Designing a minibinder against a ferritin-like domain

A tyrosine stands out on one helix of the target, with glycines about a turn away on either side leaving room around its ring. The target is a ferritin-like domain-containing protein from Candidatus Fermentithermobacillaceae bacterium, and the binder is a 79-residue miniprotein. All structures here are computed, so every effect on binding is a prediction rather than a measurement.

Target sequence: MDYTFNEYVEGIRRAIEDECSTSAFYRRLAAMVPGTLCGDIFARAAADEYRHAQMLAALLSHPTPYRTAEASSAAMAICPEDIMRAIDGEFGAICEYAELAAMAPTPRARSVLLSILGDEYGHVRMFILLQETGLCGK

Starting binder sequence: MEDFIRLLVQKYLNPPVDYKEVKGIVDEIMYLPSNSKGKLGKSGVRKLMFKRFKEKLKKDLEDAIETLPPSHFRRRRDE

Structure prediction before any mutation:
Amino acid sequence: MDYTFNEYVEGIRRAIEDECSTSAFYRRLAAMVPGTLCGDIFARAAADEYRHAQMLAALLSHPTPYRTAEASSAAMAICPEDIMRAIDGEFGAICEYAELAAMAPTPRARSVLLSILGDEYGHVRMFILLQETGLCGK
Amino acid sequence: MEDFIRLLVQKYLNPPVDYKEVKGIVDEIMYLPSNSKGKLGKSGVRKLMFKRFKEKLKKDLEDAIETLPPSHFRRRRDE
Repeated sequence: MDYTFNEYVEGIRRAIEDECSTSAFYRRLAAMVPGTLCGDIFARAAADEYRHAQMLAALLSHPTPYRTAEASSAAMAICPEDIMRAIDGEFGAICEYAELAAMAPTPRARSVLLSILGDEYGHVRMFILLQETGLCGK
Repeated sequence: MEDFIRLLVQKYLNPPVDYKEVKGIVDEIMYLPSNSKGKLGKSGVRKLMFKRFKEKLKKDLEDAIETLPPSHFRRRRDE
């Protein structure tokens, strides 16, 4: 249906923006706790989110937008609210990618979207462990 | 202490994602007869996704904990 394809394309465009924004957010968090395992985990997640933006942009044959994270001072801790925000965002992304995969016009597009969804689940596990262990300073 | 926690996170509590299992969960929800082509709507799909991935998360964490070296994990309060 024309509705489904248009909704799919707009959903991919929103996902690209969300991945870029989330990548910048995670890079900012990593910069607050440099040289720590917590910082390494958020830096890795930021790289994943940017790579997801590249994969999504390729589905539309579009160039990948880039969003520079604001510089931040080392703070020695990330507040629990930011970790919870990251967890909630990742769960939301799982749901959005499931919906996009159902609308995907080709098996290749579906496979890409489900691969990204799996990565987002991996992030949920990591961030919950950070929250439960207090590794980020709380 | 931090080195021990780092090992836990990297080796025992954050194993590689089983993408085949993740795909299976998504397929199960998205191809339910009641959800054929989105009959459940966005809210219904979201609710089922949260339920299934929370259960998988609980299992993954329990499995990871079982592989930890012997230590005291029973916390009732700080002592």

That tyrosine is target Y121. Binder V17, F53 and K56 pack against it, while D60 and the backbone of L57 form hydrogen bonds with it. Binder helix 2 lies across target A98, L114 and L117, and helix 4 covers target F91, I94 and C95. Each step mutates the incumbent, meaning the best design so far, and is judged against it. Mutations always refer to the binder.

Step 1. V17->P/E21->Q changes a loop valine that packs on target G118 and Y121, along with a helix 2 glutamate that has no steady target contact. The modelled interface deteriorates sharply, and no reliable pose emerges. Proline restricts the backbone and may distort the loop beside Y121, but the two mutations are not tested separately.

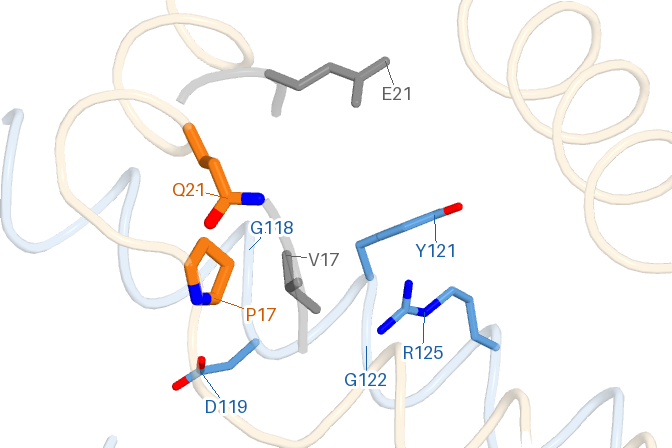
V17->P/E21->Q on the earlier pose near target G118, Y121 and R125, with old side chains gray, new ones orange and target residues blue. Only one of the repeated predictions is pictured each time, with dashes for its possible hydrogen bonds; only those that persist from model to model count as bonds in the text.

Step 2. R46->K shortens a basic side chain in helix 4 that rests on target C95. Predicted affinity is lower. The lysine forms a salt bridge with target D88 instead, and binder L13, N14 and P15 lose their contacts with target L129, M126 and R125, though Y12 and L13 find new ones there. Keeping the charge is apparently not enough, and arginine's reach or shape may matter.

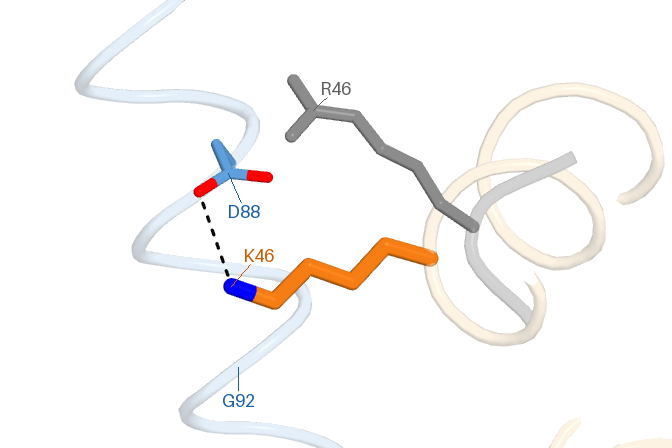
R46->K with target D88 and G92.

Step 3. G38->R replaces a helix 3 glycine that makes no steady contact with the target. The variant ranks higher and becomes the incumbent. R38 has no regular partner either, but binder K42 gains a salt bridge with target E99, while N14 leaves target M126. The benefit is probably indirect, perhaps because replacing a flexible glycine steadies the helix.

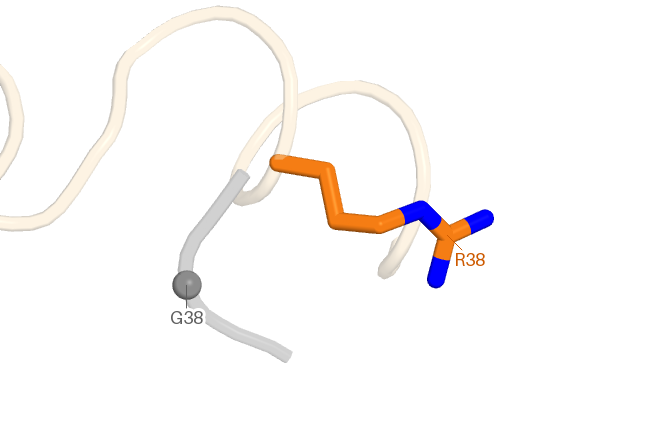
G38->R, with no target residue close enough to draw.

Step 4. L13->Y/V17->P alters the helix 1 leucine that packs on target L129 and the valine beside target G118 and Y121. This design ranks far lower and cannot be placed with confidence. The proline it shares with step 1 is a reasonable suspect, although it is never tried alone.

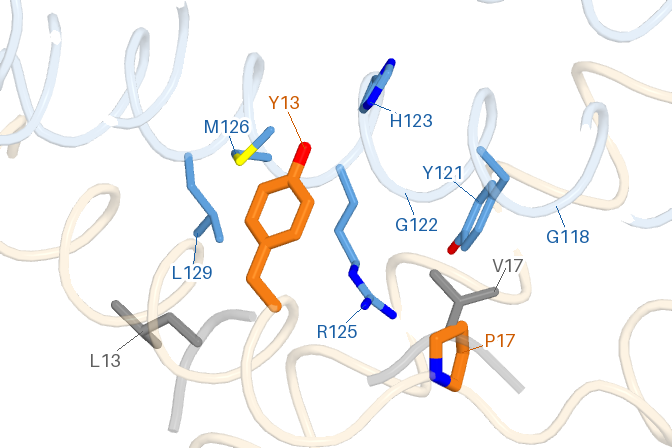
L13->Y/V17->P on the earlier pose near target G118, Y121, M126 and L129.

Step 5. I29->V/F50->Y trims a helix 2 residue with no steady target contact and adds a hydroxyl to the helix 4 ring that covers target F91 and C95. The modelled interface improves, and both mutations are kept. Y50 retains those partners and V29 gains none. Elsewhere, binder V9 picks up target M126 and M49 loses target A98. These contacts do not reveal which mutation helps.

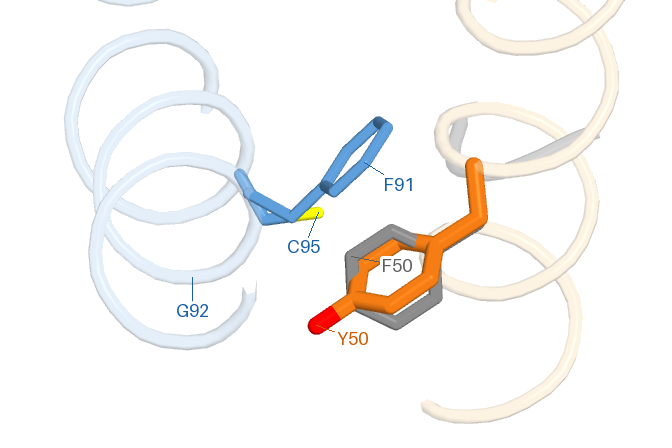
F50->Y with target F91, G92 and C95.

Step 6. P33->F puts an aromatic ring in place of a loop proline that does not regularly touch the target. Predicted affinity is much lower, with no dependable pose. Lost contacts cannot explain this, so the proline may be shaping the loop, or the ring may not fit.

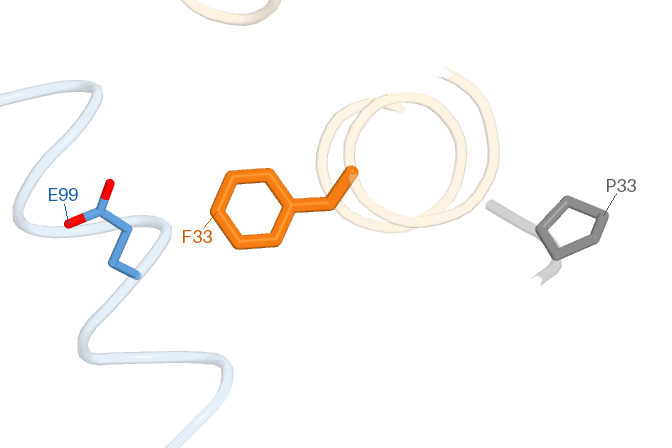
P33->F on the earlier pose near target E99.

Step 7. Y12->W enlarges a helix 1 aromatic residue with no steady target partner. The ranking is essentially unchanged, and the incumbent stays. W12 packs on target R125 and L129, and binder V9 and L13 reach target I41 and R44. However, binder Y19 loses its packing on target G118 and its hydrogen bond to D119, so gains and losses may cancel.

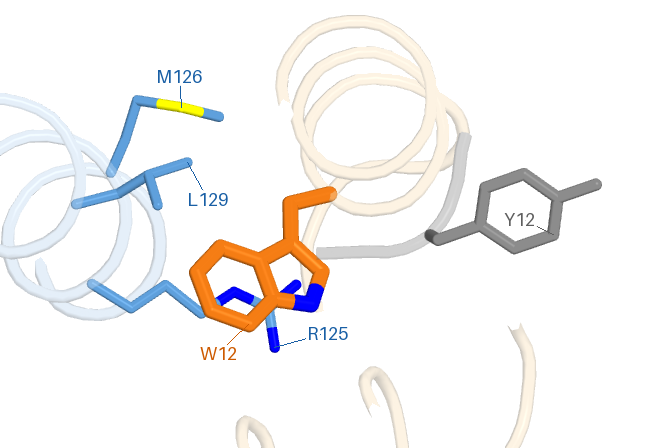
Y12->W with target R125, M126 and L129.

Step 8. L13->Y now comes alone, replacing the leucine that began against target L129. It is expected to reduce affinity. The tyrosine packs on target R44 and M126 and hydrogen-bonds to the backbone of A45, but binder V17 loses target Y121. Accommodating the ring may pull the neighboring loop away from the center of the site.

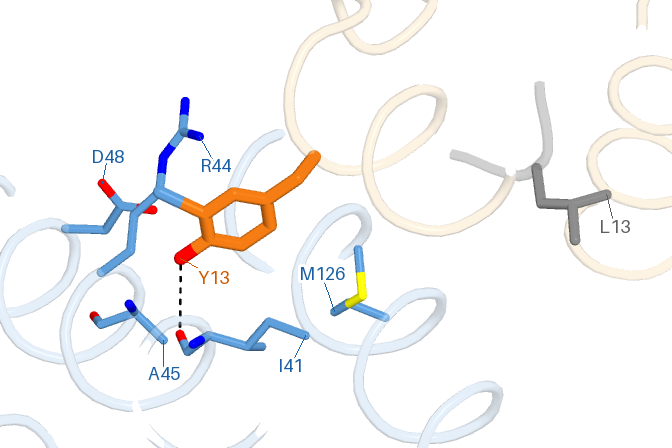
L13->Y with target I41, R44, A45 and M126.

Step 9. Y19->D/R46->E introduces two acids. The helix 2 tyrosine packs on target G118 and hydrogen-bonds to D119, while the arginine lies on target C95 and by now pairs with E99. The variant ranks far lower, without a credible pose. Each new carboxylate would face a target acid, so repulsion is plausible at either position.

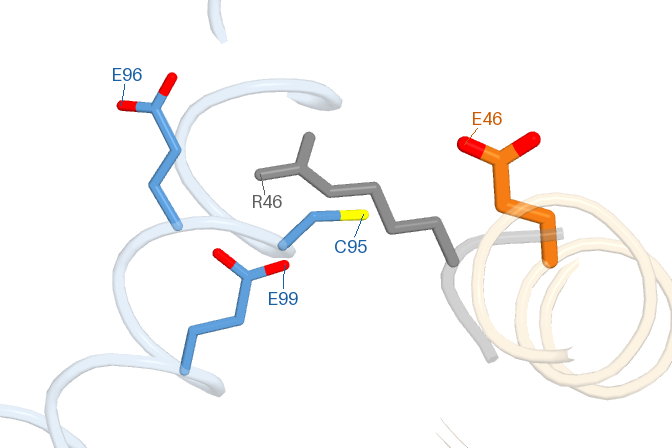
R46->E on the earlier pose near target C95, E96 and E99.

Step 10. Y31->L/K42->M changes a helix 2 tyrosine that grazes target R110 and a helix 4 lysine now only lightly touching target E99. The modelled interface deteriorates severely, leaving the pose uncertain. Removing a positive charge near E99 could be responsible, though the leucine may also contribute.

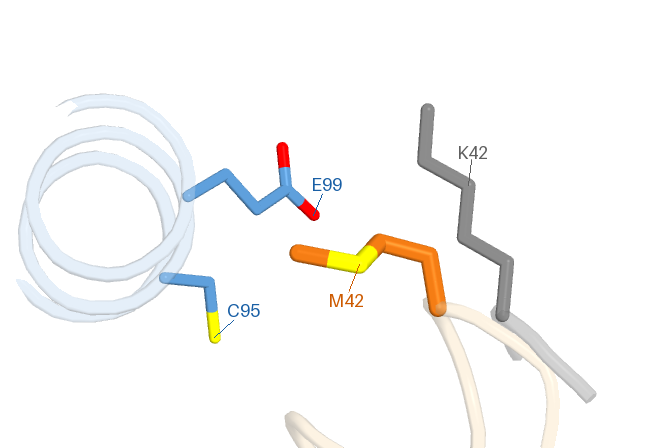
K42->M on the earlier pose near target C95 and E99.

Step 11. Y19->R/K23->W replaces the tyrosine at target G118 and D119, plus a helix 2 lysine that packs on target L114 near the like charge of R110. Predicted affinity is lower. W23 packs on L114 and hydrogen-bonds to its backbone, but R19 only brushes target S115 and forms no salt bridge with D119. Losing the tyrosine's fit may outweigh whatever the tryptophan adds.

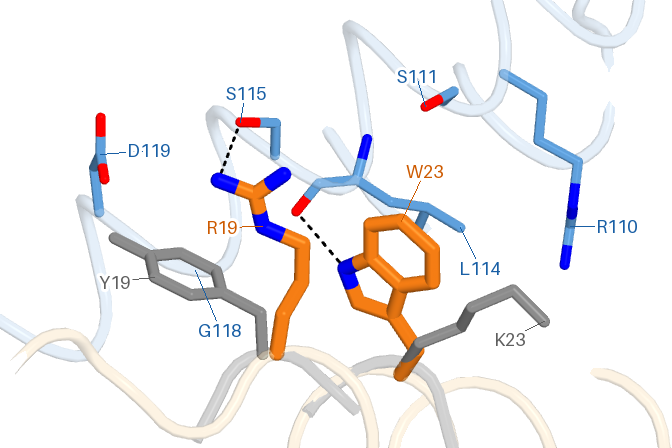
Y19->R/K23->W with target R110, L114, S115, G118 and D119.

Step 12. R46->I exchanges the arginine on target C95 and E99 for a short, branched hydrophobic residue. This alone is expected to reduce affinity greatly, and no convincing pose is found. Isoleucine cannot pair with E99. Taken with the lysine result, this suggests that the position needs both length and positive charge.

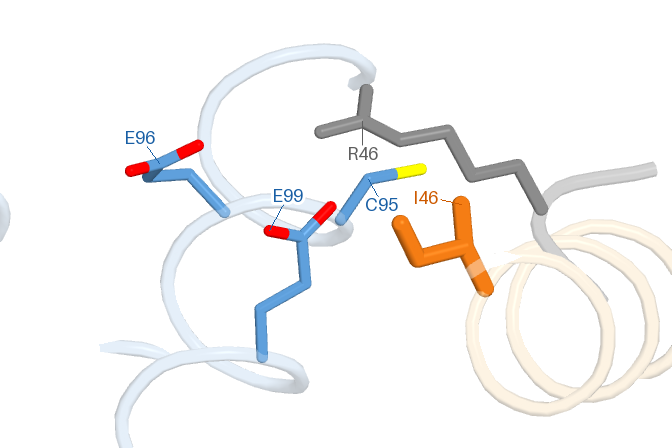
R46->I with target C95, E96 and E99.

Step 13. Y31->A/Y50->K removes two rings, one just touching target R110 and the other packed on target F91 and C95. The design ranks higher and takes over as the incumbent. A31 has no steady contact, while K50 still packs on F91 and C95, presumably through its hydrocarbon stem. Its charge may suit the nearby target acids, but this step cannot divide the credit between the mutations.

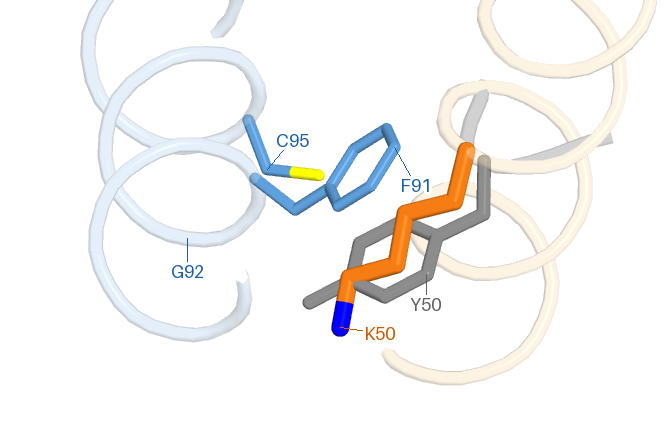
Y50->K with target F91, G92 and C95.

Step 14. L13->R/R46->F changes a leucine now in slight contact with target M126 and L129, and the arginine at target C95 and E99. Predicted affinity is far lower. R13 packs on target L37 and pairs with D40, but sits near the positive R44. F46 keeps C95 without the E99 salt bridge, and binder K50 loses C95. The result fits a need for arginine at 46, although R13 may share the blame.

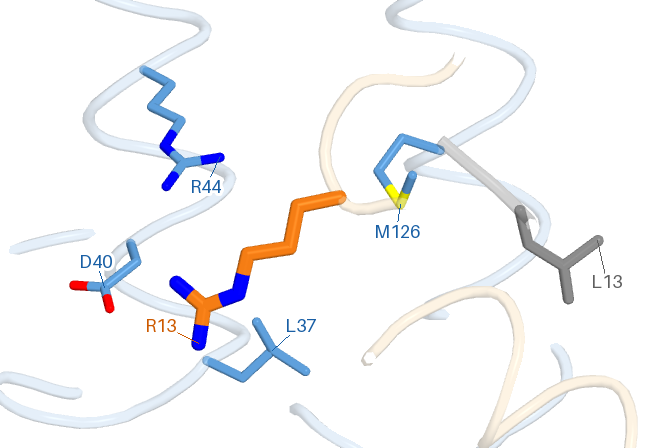
L13->R with target L37, D40, R44 and M126.

Step 15. R6->K/L13->M makes conservative changes to the helix 1 arginine on target L37 and the leucine skimming target M126 and L129. The modelled interface holds about level, so neither is kept. K6 hardly reaches L37, M13 packs on target I41 and M126, and binder K56 loses a backbone hydrogen bond to target Y121. A flexible aliphatic residue seems acceptable at 13, at least in this pairing.

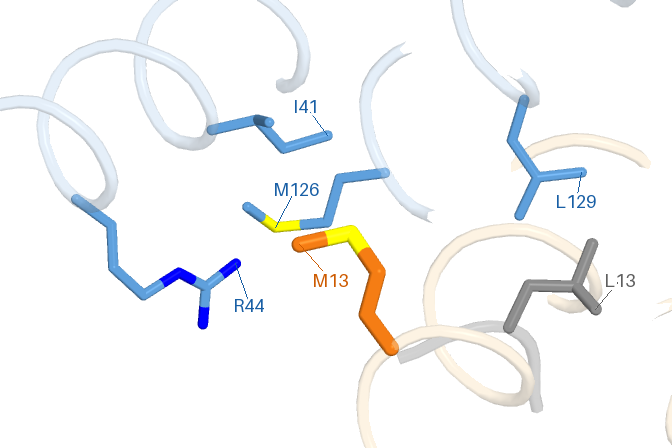
L13->M with target I41, R44, M126 and L129.

Step 16. D27->E lengthens the helix 2 acid that forms a salt bridge with target R110. Predicted affinity scarcely moves, and the incumbent remains. E27 preserves the bridge, and binder K23 is no longer close to R110. Either acid appears able to reach this flexible arginine.

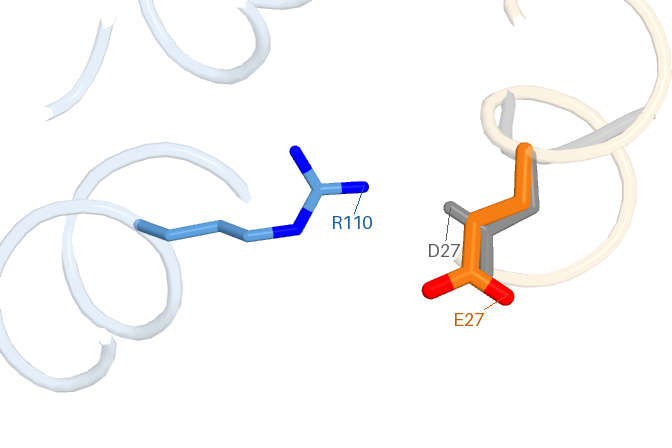
D27->E with target R110.

Step 17. Y12->W returns on an incumbent that now carries A31 and K50, where the tyrosine still lacks a steady target contact. Here it is expected to enhance affinity, and it is carried forward. W12 packs on target R125, M126 and L129 and makes a backbone hydrogen bond with R125, while binder K56 gives up its backbone bond to target Y121. Unlike in step 7, binder Y19 loses nothing, which may be why the larger ring now pays off.

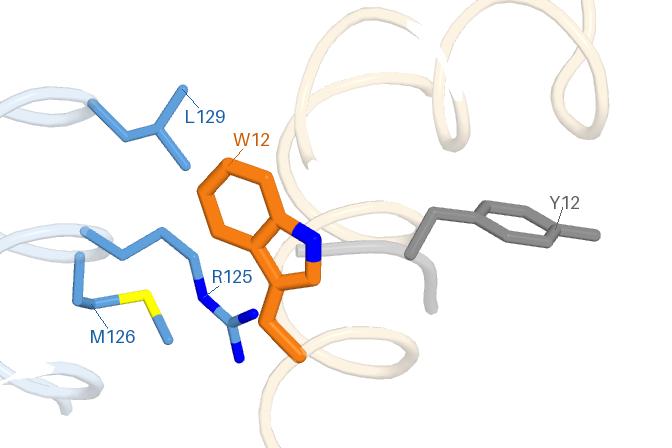
Y12->W with target R125, M126 and L129.

Step 18. K50->Y restores the earlier ring where the lysine packs on target F91 and C95. The variant ranks lower, so K50 stays. The tyrosine keeps F91 but loses C95. This isolates a preference for lysine over tyrosine in the present background, perhaps because a flexible chain can settle against both residues.

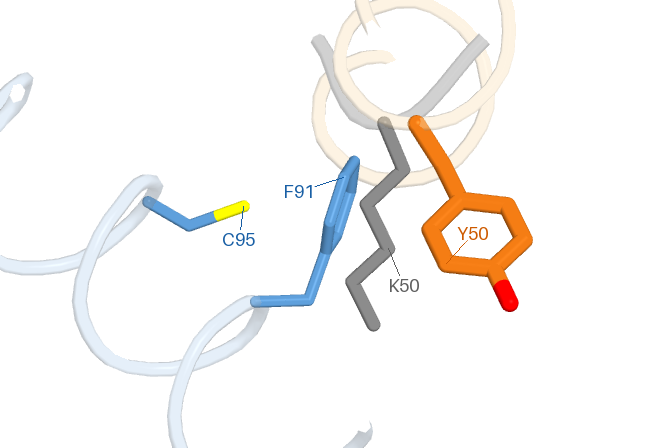
K50->Y with target F91 and C95.

The best design overall comes from step 17 and carries Y12->W/I29->V/Y31->A/G38->R/F50->K. It ranks far higher than the starting binder, and its interface is modelled with confidence.

Final binder sequence: MEDFIRLLVQKWLNPPVDYKEVKGIVDEVMALPSNSKRKLGKSGVRKLMKKRFKEKLKKDLEDAIETLPPSHFRRRRDE

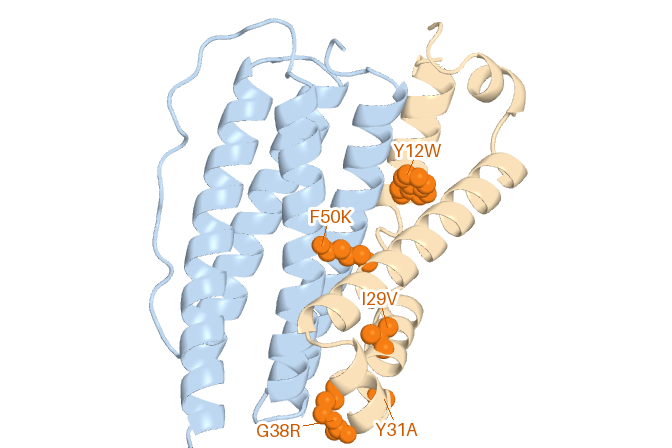
The final complex, with the target pale blue, the binder pale orange and side chains that differ from the start as orange spheres.

The predictions favor a binder that surrounds target Y121 and covers the hydrophobic surface beside it. Binder F53 packs on target I94, L117 and Y121, L57 on Y121, R125 and I128, and V26 on A98, L114 and L117, while D60 bonds to Y121 and pairs with R125. These binder positions are never mutated, so the case for their hydrophobic and acidic side chains rests on the modelled contacts alone.

Among the tested positions, the predictions favor tryptophan at 12 against target R125, M126 and L129, provided the tyrosine at 19 stays on target G118 and D119. They also favor aliphatic residues at 13 and 17, and lysine over tyrosine at 50 against target F91 and C95. Target E99 is best met by arginine at 46, probably helped by lysine at 42, and target R110 accepts either acid at 27. Away from the interface, arginine is preferred to glycine at 38. The changes to avoid are replacing R46, putting tyrosine at 13 or phenylalanine at 33 and, on the weaker evidence of paired mutations, placing proline at 17 or a charged residue at 19.